Sequence edits in a nanobody designed against a YhcH/YjgK/YiaL family protein

The target was a YhcH/YjgK/YiaL family protein from Lactobacillaceae.

Target sequence: MEYRTEDINNFQFEIHEKRLDLHYIVSGEEQIDVSPDTAFVPVTEYNSDRDIQYVKEPSHYNKVILHAGDFVLIGMHEPHRTNGMVDGKSADVRKIVLKLGKE

Starting nanobody, numbered sequentially along the chain: QVQLQESGGGTVQPGGSLKLSCSAAPEVFSFLALMGWFRQAPGQEREFVAGIDLNVDITYYADSVKGRFTISRDNAMNAVYLQMNSVKAEDTAVYYCAAALPPPKGFSEKTVNYWGQGTQVTVSS

All structures and binding outcomes below were computed, and none was measured in an assay.

1. The first mutant combined Phe29Tyr in CDR1 with Pro102Phe in CDR3. Phe29 had hydrogen-bonded through its backbone to target Arg50, and Pro102 had rested against target Phe11 and Asn83. Applied to the binder, the edits were predicted to benefit binding, and the mutant became the parent sequence. Tyr29 kept the backbone bond, while Phe102 added target Tyr3 to the proline's contacts. The larger ring plausibly filled this aromatic patch better, although neither edit was tested alone.

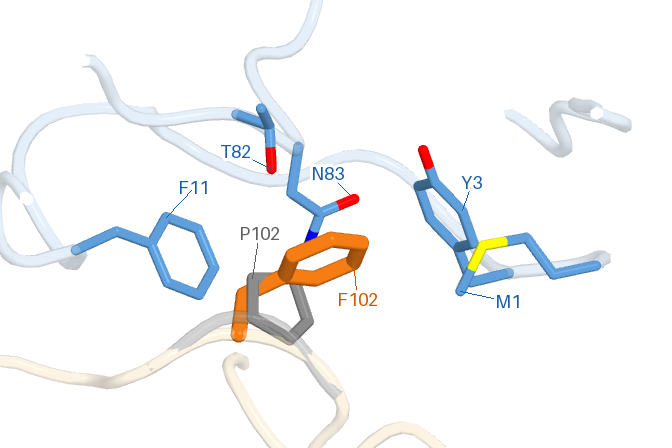
Pro102Phe near target Tyr3, Phe11 and Asn83, with the old side chain gray, the new one orange and target residues blue. Only one of the repeated predictions is pictured each time, with dashes for its possible hydrogen bonds; the text goes by what most predictions agree on, which may be fewer bonds.

2. Ser30Glu and Lys110Arg changed residues that had only grazed target Arg50 and Glu6, respectively. Once they were introduced, the modelled interaction persisted essentially unaltered, and the parent was retained. Both new side chains stayed peripheral, so their charges, though complementary to the target's, apparently added little.

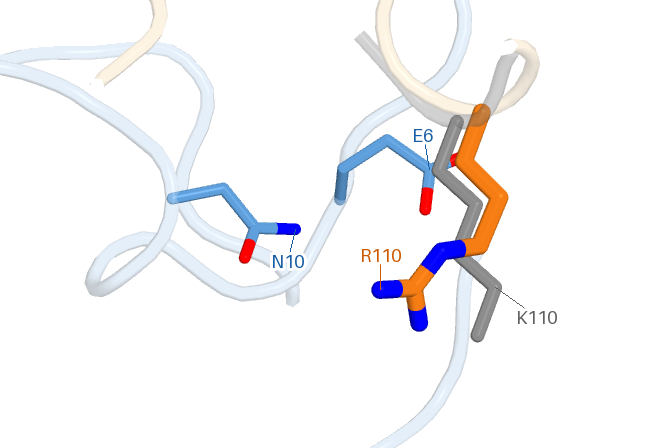
Lys110Arg near target Glu6 and Asn10.

3. Asn55Ser in CDR2 was paired with Pro103Lys in CDR3. Asn55 had hydrogen-bonded to target Asn47, Arg50 and Tyr54 and lain against Ile52 and Tyr54. Pro103 had touched the same tyrosine and shared a backbone hydrogen bond with target Gln12. With the edits in place, the binder was predicted to underperform the parent sequence. Lys103 preserved the proline's contacts, but Ser55, probably too short, kept only the backbone bond to Asn47. Binder Asp53 and Val56 also lost hold of target Tyr54.

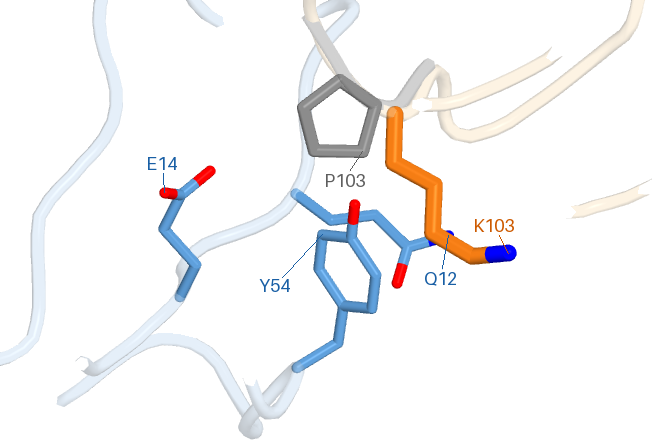
Pro103Lys near target Gln12, Glu14 and Tyr54.

4. Lys110Glu and Asn113Asp replaced residues in marginal contact with target Glu6 and Tyr3, respectively. The pair was predicted to be detrimental to binding and was dropped. Both new carboxylates lay near target Glu6, Asp113 especially, suggesting electrostatic repulsion.

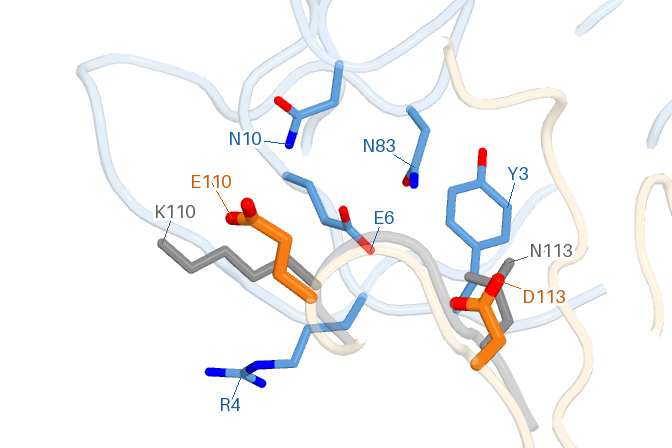
Asn113Asp and Lys110Glu near target Tyr3, Glu6 and Asn10.

5. This mutant carried Val28Leu, Ser30Glu and Gly106Lys. Val28 and Gly106 had made no stable contact with the target, and Ser30 had brushed its Arg50. Once the edits were introduced, the predicted interaction strengthened, and all three entered the parent sequence. The contacts were essentially unchanged and did not explain the gain.

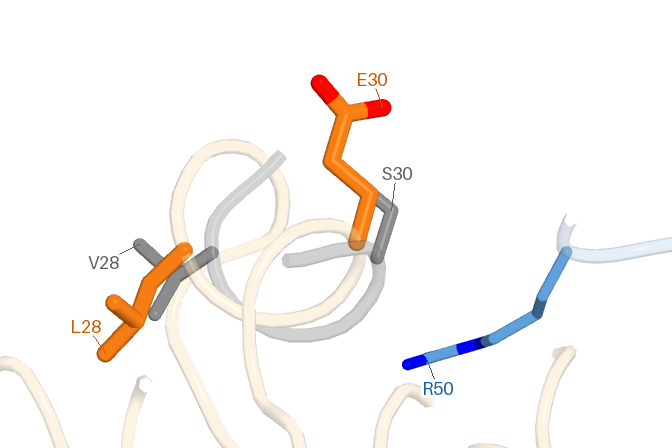
Ser30Glu and Val28Leu with target Arg50.

6. Tyr29Asp and Tyr114Glu exchanged aromatic residues for acids. Tyr29 had made the backbone bond to target Arg50, while Tyr114 had skimmed target Glu2. With these in place, the binder appeared to match the parent in predicted binding, and the parent was kept. Asp29 lost the bond and Glu114 made no lasting contact, while binder Phe31 and Phe102 settled against target Met1. Neither tyrosine seemed essential.

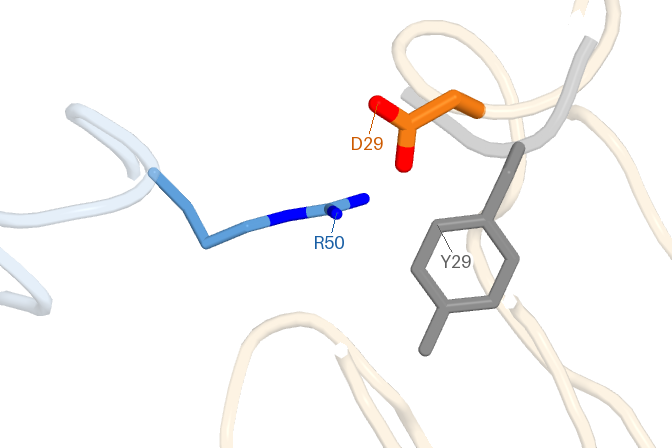
Tyr29Asp near target Arg50.

7. Tyr29Phe was combined with Leu54Trp in CDR2. Tyr29 had again supplied its backbone bond to target Arg50, and binder Leu54 had lightly touched target Asn47 and Arg50. The edits were predicted to harm binding and were discarded. Phe29 lost contact, and Trp54 gained none for its extra bulk. Since losing the same bond had been tolerated in mutant 6, the contacts offered no clear explanation.

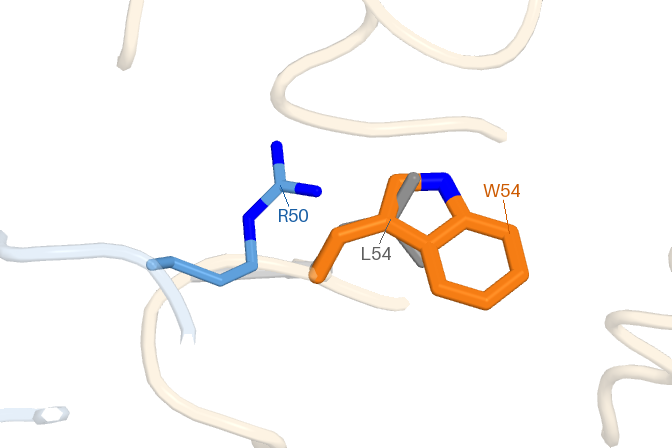
Leu54Trp near target Arg50.

8. Pro103Leu and Lys110Tyr altered CDR3, where Pro103 had lain against target Gln12 and Tyr54 and Lys110 had grazed target Glu6. Once they were introduced, the modelled interaction weakened greatly, so the parent stood. Both new residues reproduced the old contacts, but binder Asp53 and Val56 again separated from target Tyr54. A longer side chain at 103 may have disturbed the way CDR2 met that tyrosine.

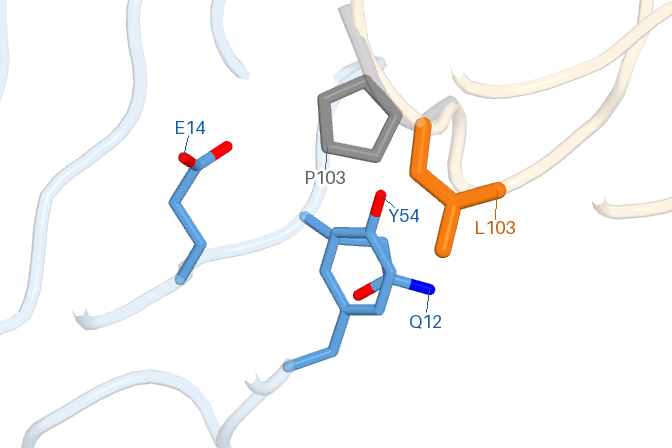
Pro103Leu near target Gln12, Glu14 and Tyr54.

9. Leu54Ile and Tyr114Phe were conservative edits to residues at the fringe of the site, the first near target Asn47 and Arg50 and the second near Glu2. The resulting binder was predicted to perform about as well as the parent, which was retained. Ile54 sat more firmly against target Arg50, whose backbone partner switched from binder Tyr29 to Glu30, and Phe114 made no stable contact. These small shifts seemingly balanced out.

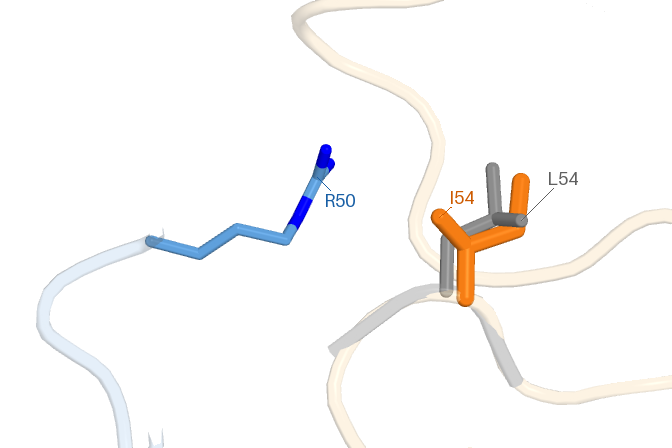
Leu54Ile near target Arg50.

10. Ala33Val, Lys105Glu and Lys110Asn were made together. Ala33 and Lys110 had only brushed target Tyr54 and Glu6. Lys105 had stretched along target Asn9, Asn10 and Phe11, hydrogen-bonding to the backbone of both asparagines, with the like-charged Arg81 nearby. Applied to the parent, the set was predicted to be detrimental and was rejected. Val33 and Asn110 remained marginal, while Glu105 kept target Asn10 and touched Gln12 but lost Asn9 and Phe11. The lysine's long chain and hydrogen-bond donor may have mattered more than relief of its repulsion from Arg81.

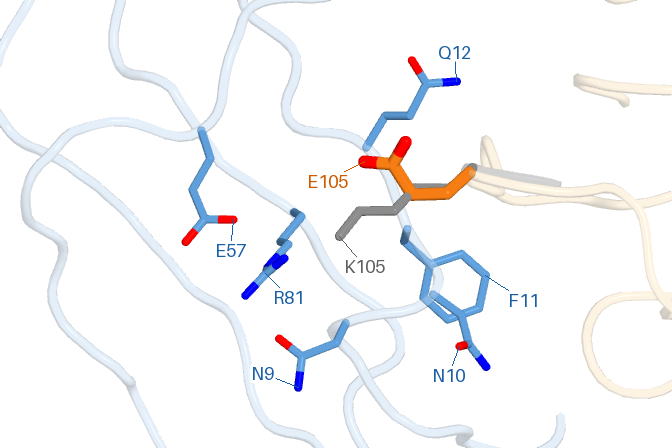
Lys105Glu near target Asn9, Asn10, Phe11 and Arg81.

11. Phe31Ser in CDR1 accompanied Thr111Val in CDR3. Phe31 had lacked a stable target contact in the parent, and Thr111 had leaned on target Phe11. Once the edits were introduced, the computed interaction strengthened, and this mutant became the parent sequence. Ser31 stayed clear of the target and Val111 stayed on Phe11. A methyl in place of a hydroxyl should suit that aromatic ring, but removing an unused hydrophobic side chain at 31 could also have contributed.

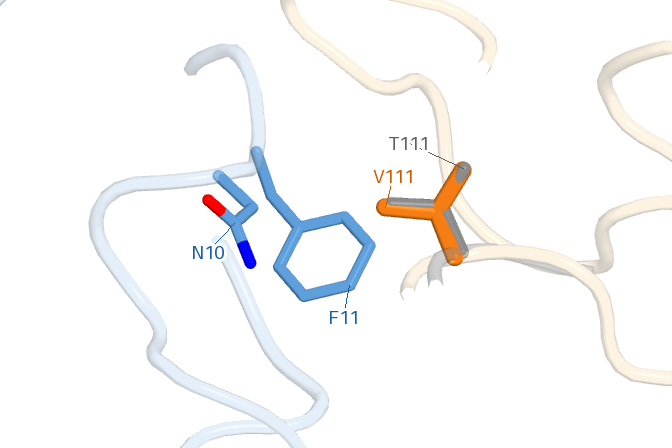
Thr111Val near target Asn10 and Phe11.

12. Pro103Gln and Pro104Thr replaced adjacent prolines that had each made a backbone hydrogen bond to target Gln12, with Pro103 also touching Tyr54. With these in place, the binder was predicted to fall far short of the parent, which was kept. Gln103 gained a hydrogen bond to target Glu14 and contact with Ile52, but Thr104 traded its Gln12 bond for contact with Phe11. The new contacts perhaps could not compensate for a less rigid loop.

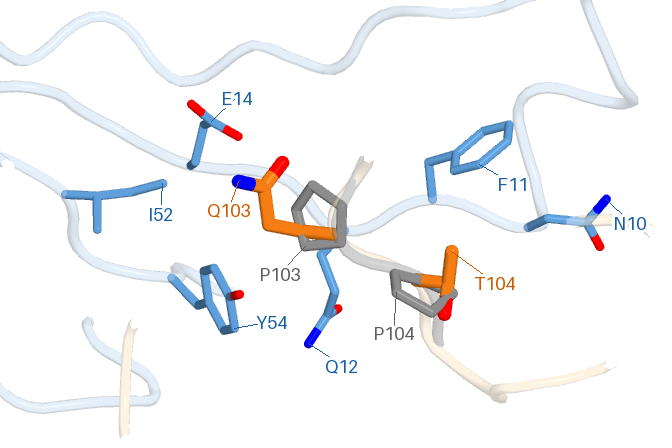
Pro103Gln and Pro104Thr near target Phe11, Gln12, Glu14, Ile52 and Tyr54.

13. Asp53Tyr was paired with Pro104Ser. Asp53 had pressed against target Tyr54 and hydrogen-bonded to it, and Pro104 had bonded to target Gln12. The pair was predicted to impair binding and was not adopted. Tyr53 bonded to target Gln12 instead of Tyr54, Ser104 exchanged its Gln12 bond for contact with Phe11, and binder Tyr29 and Leu32 lost their bonds to target Arg50. The bulky tyrosine may have unseated the neighbouring loops, although the lost proline could equally have been responsible.

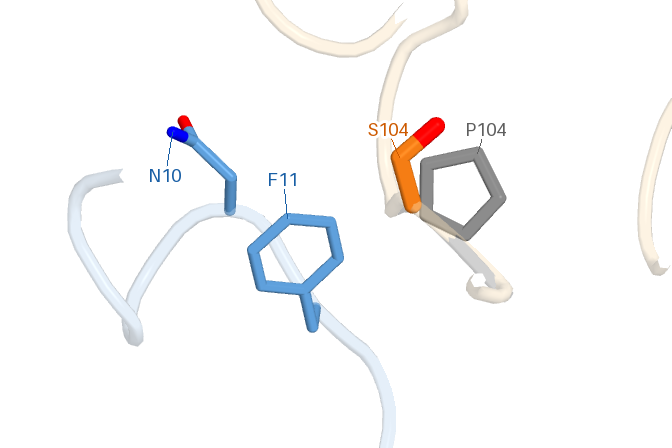
Pro104Ser near target Asn10 and Phe11.

14. Leu101Gly and Lys106Phe changed CDR3 residues that had, respectively, covered target Met1 and Tyr3 and grazed target Asn10. Once they were introduced, the predicted interaction weakened, and both were discarded. Gly101 retained only a trace of contact with Tyr3, and Phe106 found no partner. Loss of the leucine's hydrophobic contact was the likelier cause.

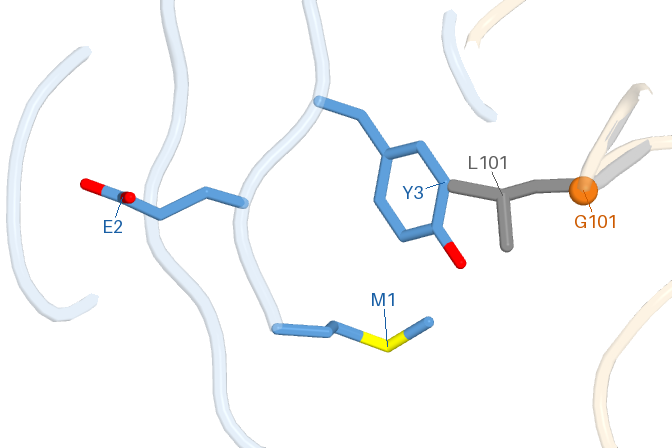
Leu101Gly near target Met1, Glu2 and Tyr3.

15. Leu101Gly, Pro103Gly and Pro104Thr removed the leucine lying on target Met1 and Tyr3 and both prolines bonded to target Gln12. With these in place, the binder was expected to bind less well than the parent, which remained unchanged. Gly101 made no stable contact, Gly103 kept its backbone bond but lost target Tyr54, and Thr104 touched Phe11 instead of Gln12. Binder Lys105 also slipped from target Phe11, consistent with a looser loop.

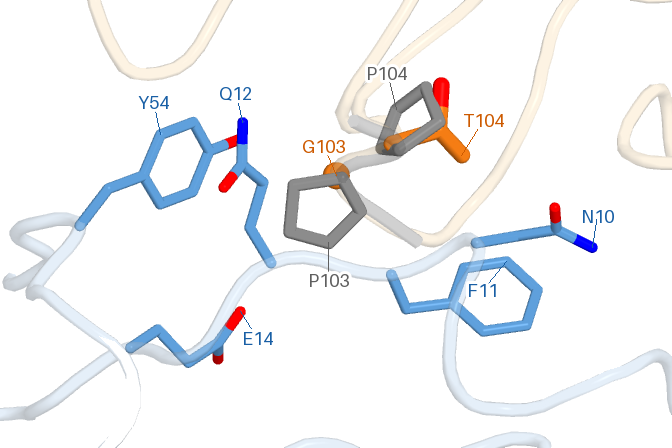
Pro103Gly and Pro104Thr near target Phe11, Gln12 and Tyr54.

16. Pro104Leu and Lys105Arg replaced the proline bonded to target Gln12 and the lysine spanning target Asn9, Asn10 and Phe11. The edits were predicted to be unfavorable for binding and were dropped. Arg105 preserved the lysine's hydrogen bonds and remained near target Arg81. Leu104, like threonine and serine before it, touched target Phe11 and lost the Gln12 bond, suggesting that proline held the backbone in position for that bond.

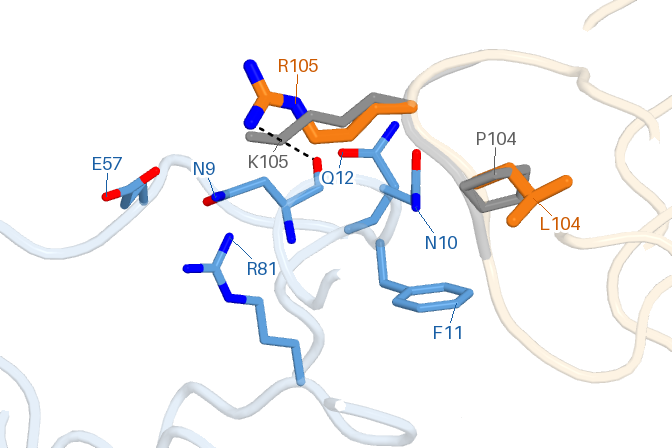
Lys105Arg and Pro104Leu near target Asn9, Asn10, Phe11, Gln12 and Arg81.

17. Leu101Met and Pro103Met placed flexible side chains where leucine had met target Met1 and Tyr3 and proline had met Gln12 and Tyr54. Once they were introduced, the modelled interaction weakened, and the parent was retained. Met101 only skimmed target Met1, so hydrophobicity alone seemed insufficient there. Met103 kept the proline's contacts, but binder Asp53 and Val56 lost target Tyr54, as they had with lysine or leucine at 103.

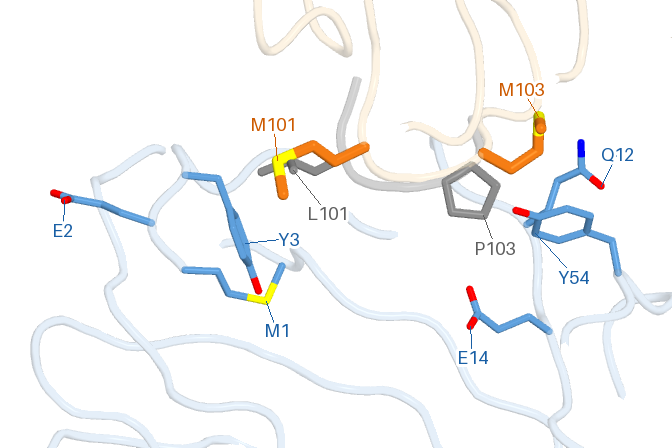
Pro103Met and Leu101Met near target Met1, Tyr3, Gln12 and Tyr54.

18. Phe102Leu was combined with Pro103Val. Phe102 had contacted target Met1, Tyr3, Phe11 and Asn83, and Pro103 had engaged Gln12 and Tyr54. With the pair in place, the binder was predicted to underperform the parent by a wide margin, and the edits were rejected. Leu102 no longer reached Met1 or Tyr3, and both Val103 and binder Pro104 lost the backbone bonds to target Gln12. The smaller side chain and an altered backbone may both have contributed.

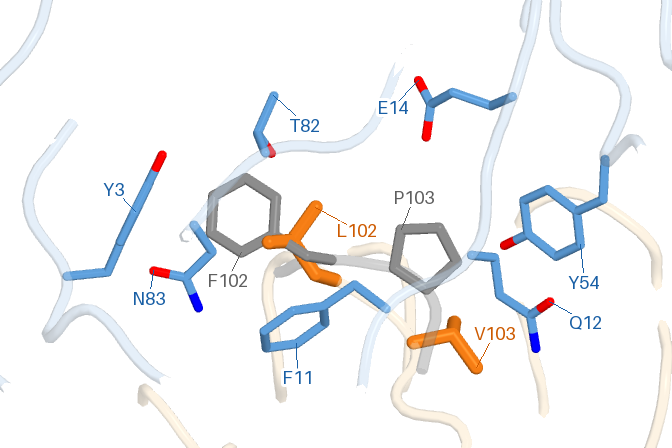
Phe102Leu and Pro103Val near target Tyr3, Phe11, Gln12, Tyr54 and Asn83.

19. Leu101Thr, Pro103Tyr and Lys110Leu replaced the leucine on target Met1 and Tyr3, the proline at Gln12 and Tyr54, and the lysine bordering Glu6 and Asn10. Together they were predicted to be strongly detrimental and were not kept. Thr101 and Tyr103 made only glancing contacts, and Leu110 made no stable one. The backbone bonds to target Gln12 disappeared, as did the hold of binder Asp53 on target Tyr54, suggesting that the loop could not accommodate these residues in its former position.

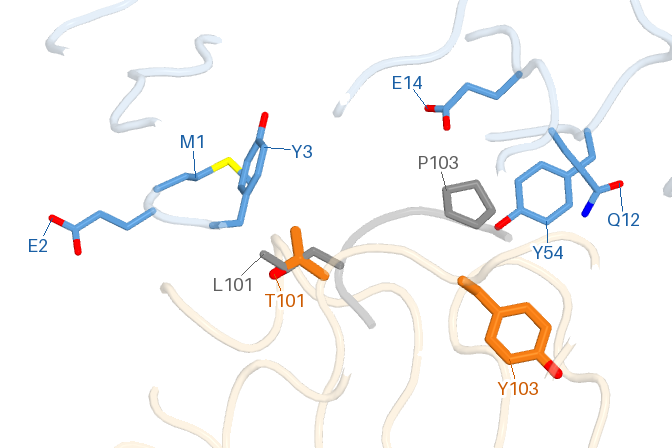
Pro103Tyr and Leu101Thr near target Met1, Tyr3, Gln12 and Tyr54.

The best design overall was mutant 11, which carried Val28Leu, Phe29Tyr, Ser30Glu, Phe31Ser, Pro102Phe, Gly106Lys and Thr111Val. It was predicted to bind far better than the starting nanobody, with a confidently modelled interface.

Final sequence: QVQLQESGGGTVQPGGSLKLSCSAAPELYESLALMGWFRQAPGQEREFVAGIDLNVDITYYADSVKGRFTISRDNAMNAVYLQMNSVKAEDTAVYYCAAALFPPKKFSEKVVNYWGQGTQVTVSS

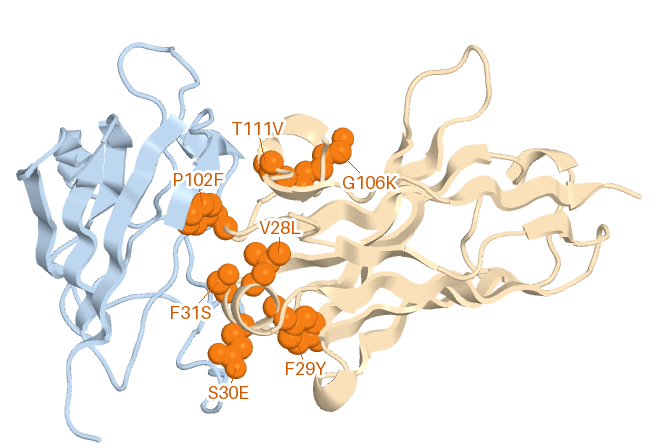
The final complex, with the target pale blue, the binder pale orange and side chains that differ from the start shown as orange spheres.

Because edits were always made in groups, the preferences at individual positions remain inferences. The predictions favored hydrophobic side chains against target Met1, Tyr3 and Phe11: leucine at binder position 101, an aromatic ring at 102 and valine at 111. They also favored prolines at 103 and 104, whose backbone bonded to target Gln12, and a long hydrogen-bond donor such as lysine at 105 to reach target Asn9. In CDR2, they favored the compact polar residues Asp53 and Asn55, together with Val56, around target Tyr54. CDR1 held target Arg50 through its backbone and appeared more tolerant of side-chain changes.

The predictions argued against shrinking the side chains at binder positions 55, 101 or 102, enlarging that at 53, or placing acids near target Glu6. The most consistent warning concerned the two CDR3 prolines, since every mutant that replaced either was predicted to bind worse, even when it gained new contacts.